Q: The target is the ribosome-associated translation inhibitor RaiA from a Candidatus Moranbacteria bacterium: MNIEFYHKNITSLGDATRAYVEEKLEALEKQTDIRDASVDIAQNKDGMFVMHVTVRAASGTEYNAEETQESVNACVDIIQDELRTQIRRDREKTRDLKRRGGRSLKKKMTIDTNARF
The starting minibinder is: PEIIDLYPYEGGYYFERDGRTYYPDDETQKTYYVDDNGTRHYLTYDEMEQLFPEPVRFRIVPQ

Folding the sequences together gives this model.
Amino acid sequence: MNIEFYHKNITSLGDATRAYVEEKLEALEKQTDIRDASVDIAQNKDGMFVMHVTVRAASGTEYNAEETQESVNACVDIIQDELRTQIRRDREKTRDLKRRGGRSLKKKMTIDTNARF
Amino acid sequence: PEIIDLYPYEGGYYFERDGRTYYPDDETQKTYYVDDNGTRHYLTYDEMEQLFPEPVRFRIVPQ
Repeated sequence: MNIEFYHKNITSLGDATRAYVEEKLEALEKQTDIRDASVDIAQNKDGMFVMHVTVRAASGTEYNAEETQESVNACVDIIQDELRTQIRRDREKTRDLKRRGGRSLKKKMTIDTNARF
Repeated sequence: PEIIDLYPYEGGYYFERDGRTYYPDDETQKTYYVDDNGTRHYLTYDEMEQLFPEPVRFRIVPQ
């Protein structure tokens, strides 16, 4: 998975912090095929870290989460759980829509055949 | 967004901007430069806004 970091009011993460964030986000690959992720990190005037993560699945679906915490590691821990939940719920919804879509298409074809009303 | 090159060195990374050398610090998660007395000056929130008014990406330059 390719991970890009965007920084506001914080220039760069140290090696240990960056590795931690990458490890936590890469674990999401166990749940679905992921193309890339974008990580936006800022520090506000109160010294709290604001992290926003966008994960882009190979399907084209995007998952988003944002957290504000006292550390970058705390942000990514919570964001990882939120993204796991979104991915799981989306996979269940997509499976349901595929079943409904197939039935709807079959219904349209029947109506067109009987277009005499 | 603007891409800022990070140059590796023995103690981490640095970048150059507006004639000054800056060092990201992992412990504080802040950026500093070294003044003429050899003292670290950690940038304030307002100094960071002036240095980078828009979000940036950092790119590690191979040695």

A: Every structure and verdict here comes from computation, and none reflects a measured affinity.

Q: The first round makes P24S and K30Y in the binder's strands. With no reliable starting pose, neither old residue has a known contact. What happens?

A: The pair is predicted to be harmful. The variant has no reliable pose either, so contacts cannot explain why.

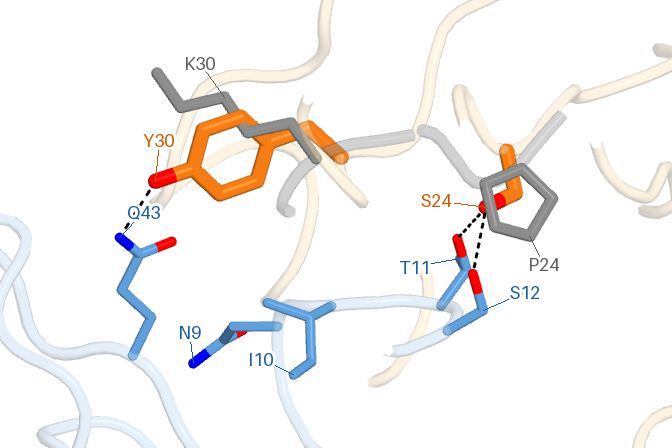
P24S and K30Y near target N9 to S12 and Q43, with old side chains gray, new ones orange and target residues blue. Here and below, any dashes link polar atoms that lie close in one sampled model; the discussion ignores those that don't recur across predictions.

Q: What about T31L in a strand and M48N in the helix, again with no known contacts?

A: They are predicted to be harmless but bring no gain. The pose stays uncertain, and the start remains the baseline.

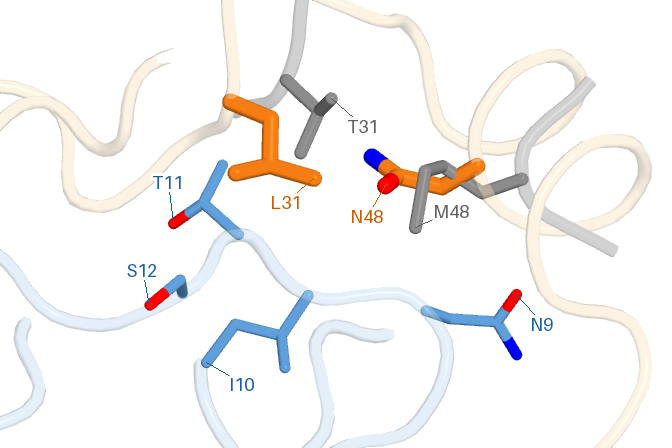
M48N and T31L with target N9 to S12.

Q: And Y45S, at another helix position with no established partner?

A: This substitution is predicted to be harmful and is dropped. It removes a large aromatic surface, but without a dependable pose the cost cannot be traced.

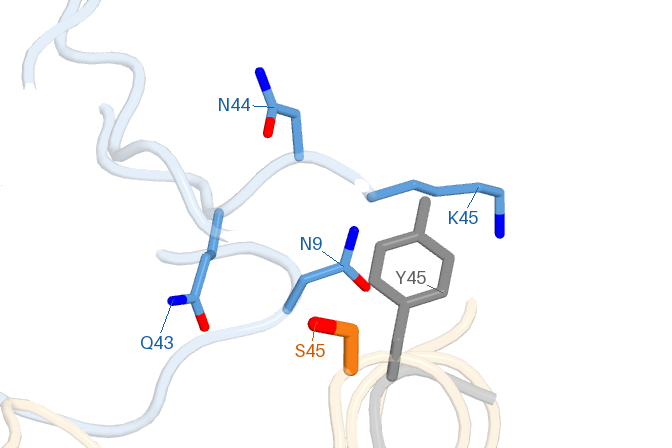
Y45S with target N9, Q43, N44 and K45.

Q: Y13E and V56H change strand residues whose contacts are also unknown. How do they fare?

A: The prediction is harmless, with essentially no change. No trustworthy pose emerges, and neither is kept.

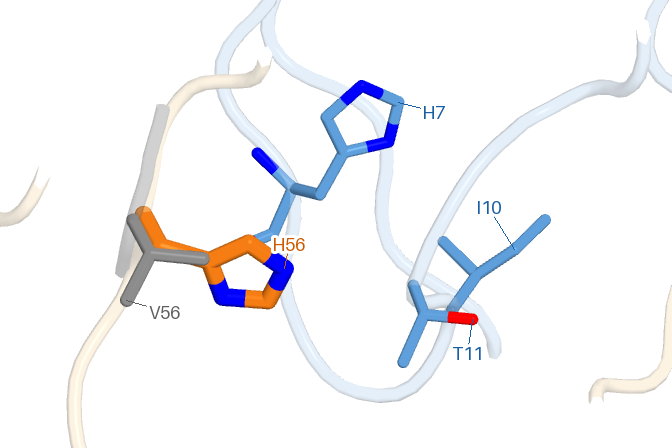
V56H with target H7, I10 and T11.

Q: Next come Q29V and F58Y, likewise strand residues without assigned partners.

A: Together they are predicted to be very helpful and become the baseline. A credible pose appears: V29 rests against target F49, while Y58 lies against target H7, T11 and S12 and hydrogen-bonds to the I10 backbone. Valine plausibly suits the nonpolar phenylalanine, and tyrosine adds a hydroxyl while keeping the ring. Neither can be credited alone.

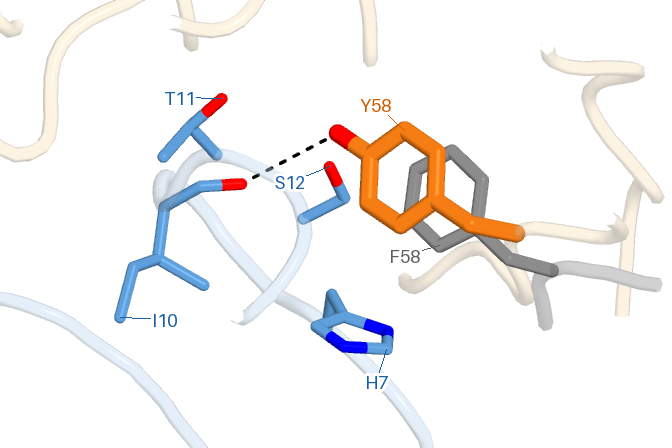
F58Y with target H7, I10, T11 and S12.

Q: What of D18N with P24E? Binder D18, in a loop, has no lasting target contact, and P24 grazes target T11 and S12.

A: The combination is predicted to be very harmful and is discarded. The pose becomes unreliable, leaving no contacts to show which substitution is responsible.

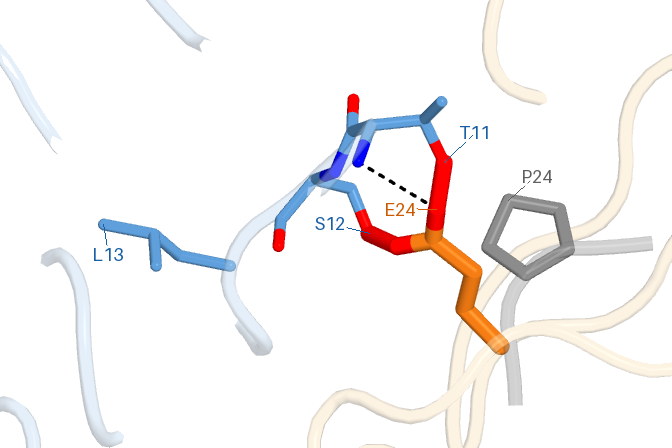
P24E with target T11, S12 and L13.

Q: Suppose P24E comes with I60S, where the strand isoleucine only brushes target D15?

A: This pairing is predicted to be very helpful, and both enter the baseline. E24 sits against target T11 and S12, hydrogen-bonding to the serine's side chain and backbone, which proline cannot do. S60 makes no steady contact. Binder Y13 gains packing and a hydrogen bond with target D15, while binder T31 and V56 lose bonds to target T11 and H7.

Glutamate seems to suit this polar loop, but its two rounds differ sharply, so D18N may hurt, I60S may help, or both.

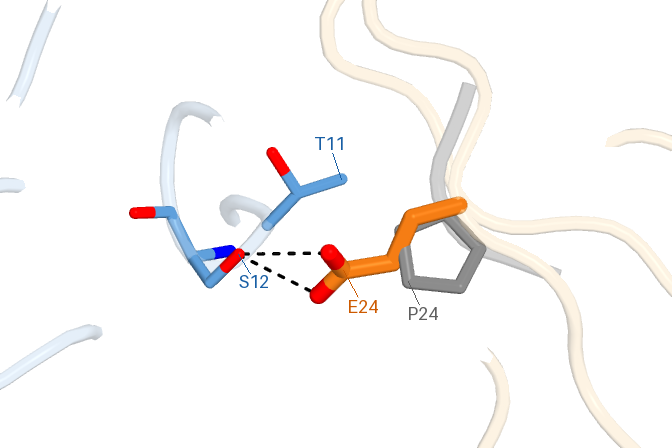
P24E with target T11 and S12.

Q: Now K30L and M48Q. Binder K30 hydrogen-bonds to target Q43, and M48 leans on target N9.

A: These are predicted to be very harmful, and no dependable pose remains. Leucine cannot make lysine's hydrogen bond, and glutamine is more polar than methionine; either could matter.

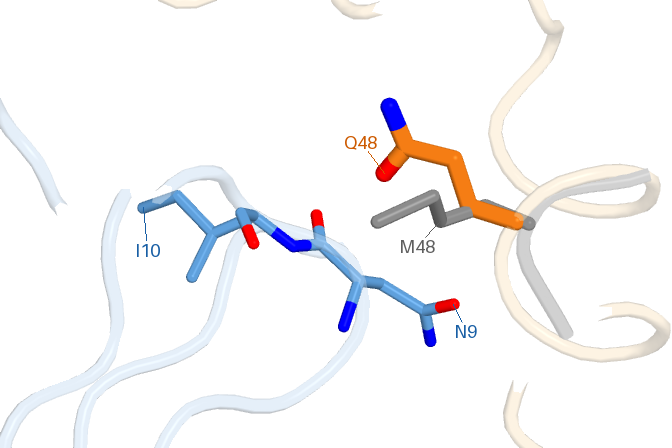
M48Q, laid onto the earlier design's pose, with target N9 and I10.

Q: How does M48F do alone, changing that same contact with target N9?

A: It too is predicted to be very harmful, with the pose in doubt. A rigid ring may not fit where flexible methionine does.

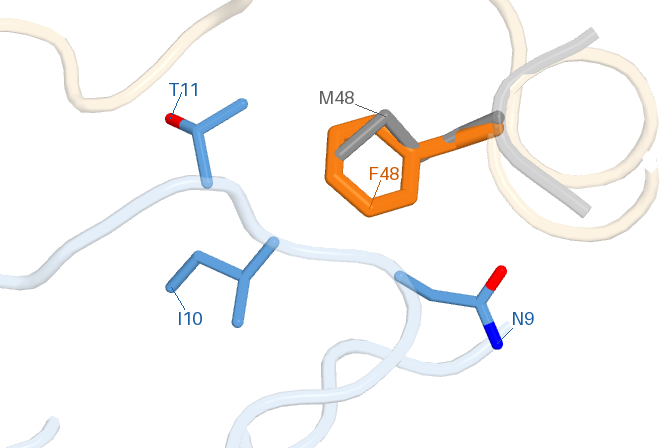
M48F with target N9, I10 and T11.

Q: And E24F, replacing the glutamate that touches target T11 and bonds to S12?

A: The predicted effect is very harmful, and the binder has no clear placement. Phenylalanine's side chain cannot accept those hydrogen bonds, a likely reason.

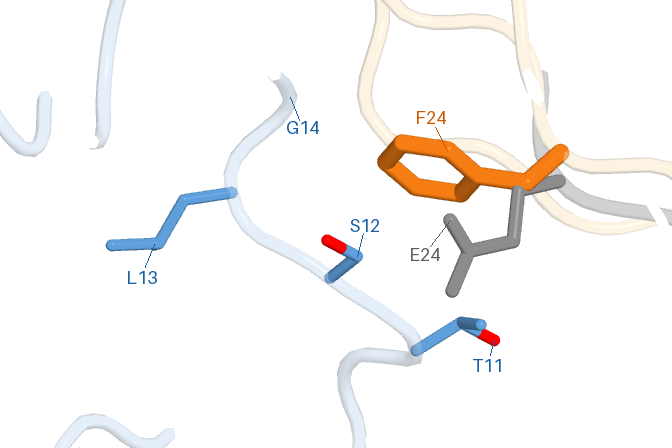
E24F with target T11 to G14.

Q: What does M48Q do by itself to the methionine against target N9?

A: Alone it is predicted to be very harmful, again leaving no reliable pose. It could therefore account for the earlier loss alongside K30L. With phenylalanine also disfavored, the position seems to need both flexibility and nonpolar character.

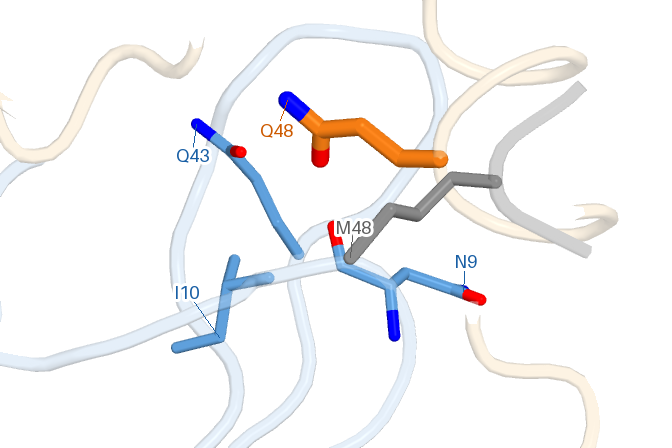
M48Q with target N9, I10 and Q43.

Q: Another round combines E24F and K30Q, at the residues bonded to target S12 and Q43 respectively.

A: That is predicted to be very harmful, although a pose forms. F24 touches S12 without hydrogen bonds, and Q30 has no steady partner. Binder F15, T31 and Y58 gain contacts with target T11, but Y13 and V29 lose their packing on target D15 and F49. The gains apparently fail to compensate.

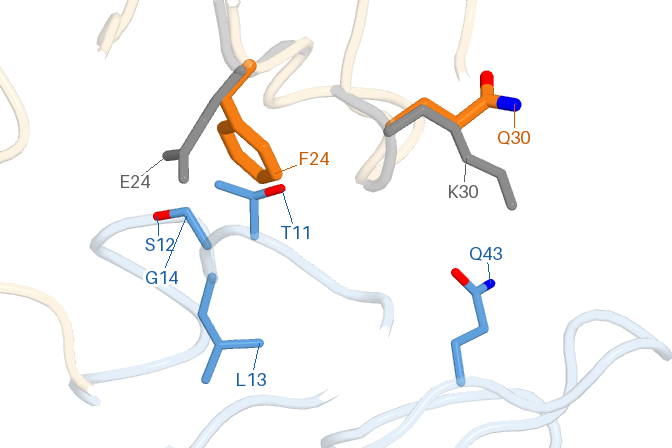
E24F and K30Q with target T11 to G14 and Q43.

Q: What about L6H and Y58T? Binder L6, in a strand, skims target S12; Y58 covers target H7, T11 and S12 and bonds to the I10 backbone.

A: The two are predicted to be very harmful. H6 packs against T11 and S12 and bonds to T11, while T58 only bonds to the T11 backbone. Binder I4, F15 and E24 also gain T11 contacts, but K30 loses its bond to target Q43, and E49 its backbone bond to target N9. Losing the broad tyrosine ring may shift the fit, though L6H could contribute.

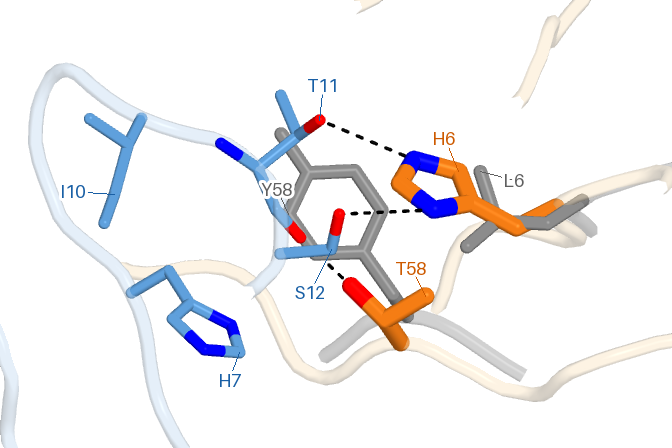
Y58T and L6H with target H7, I10, T11 and S12.

Q: T28A changes a binder loop residue with no persistent target contact. What follows?

A: It is predicted to be helpful and joins the baseline. Alanine makes no steady contact either, so the contacts leave this gain unexplained.

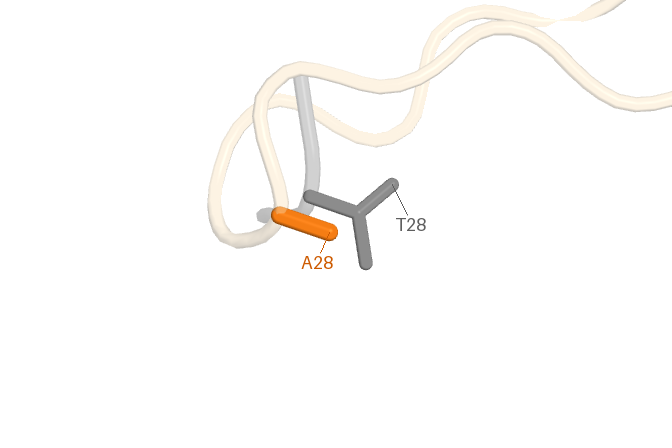
T28A, with no target residue close enough to be drawn.

Q: Then E24Q and E49F? E24 holds target T11 and S12. Binder E49, in the helix, forms a salt bridge with target K8 and bonds to N9 through both side chain and backbone.

A: The outcome is predicted to be very harmful. Q24 keeps the bonds to S12. F49 of the binder lies against K8 and retains the backbone bond to N9, but the salt bridge and side-chain bond disappear. Binder D26 gains contact with target G14, while K30 and Y45 lose bonds to target Q43 and N9. Removing the charge opposite K8 is a plausible cause, though it is not isolated.

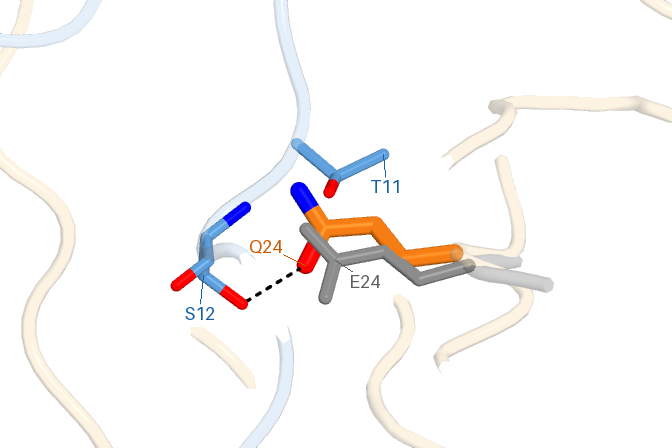
E24Q with target T11 and S12.

Q: And P53N, where the binder's loop proline bonds to target K8 through its backbone?

A: It is predicted to be very harmful. N53 preserves that bond, yet the E49 salt bridge to target K8 and the K30 bond to target Q43 vanish. Proline's rigidity may help hold the surrounding interface in place.

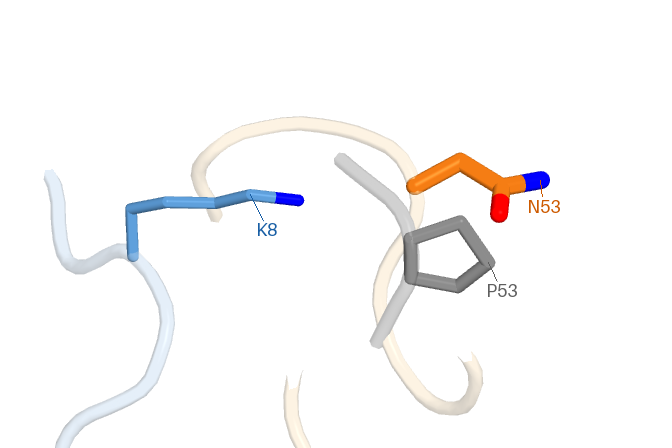
P53N with target K8.

Q: Which design comes out best?

A: The one carrying P24E, T28A, Q29V, F58Y and I60S, predicted to be far better than the start, with a confident interface: PEIIDLYPYEGGYYFERDGRTYYEDDEAVKTYYVDDNGTRHYLTYDEMEQLFPEPVRYRSVPQ

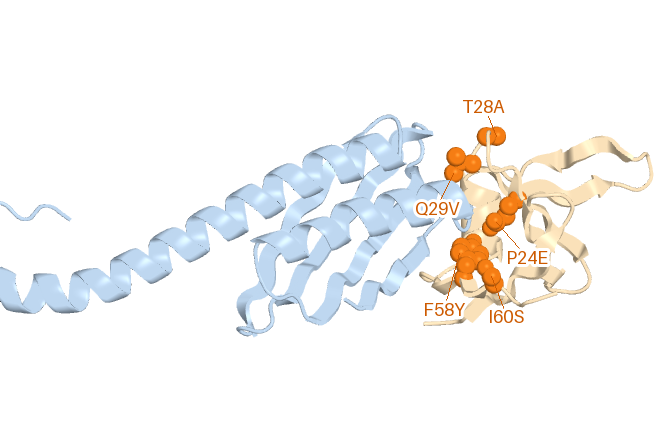
The whole final complex, with the target pale blue, the binder pale orange and side chains that differ from the start as orange spheres.

Q: What does this target want from a binder?

A: The predictions favor a close fit along target H7 to S12. On the binder, that means tyrosine at 58 across this stretch, a hydrogen-bond acceptor such as glutamate at 24 for S12, and flexible, nonpolar methionine at 48 against N9 and I10. Target K8 is met by acidic E49 and the backbone of F52 and P53, with proline preferred at 53.

Around these, binder V29 offers a nonpolar surface to target I10 and F49, and Y45 bonds to target N9 and covers N44 and K45. Binder K30 and Y13 bond to target Q43 and D15, V56 pairs backbones with target H7, and R57 forms a salt bridge with target E4. Several of these roles are never tested singly.

The predictions disfavor phenylalanine at binder position 24, phenylalanine or glutamine at 48, serine at 45 and asparagine at 53. On evidence from paired substitutions only, they also argue against shrinking Y58, removing the charge of E49 or replacing K30.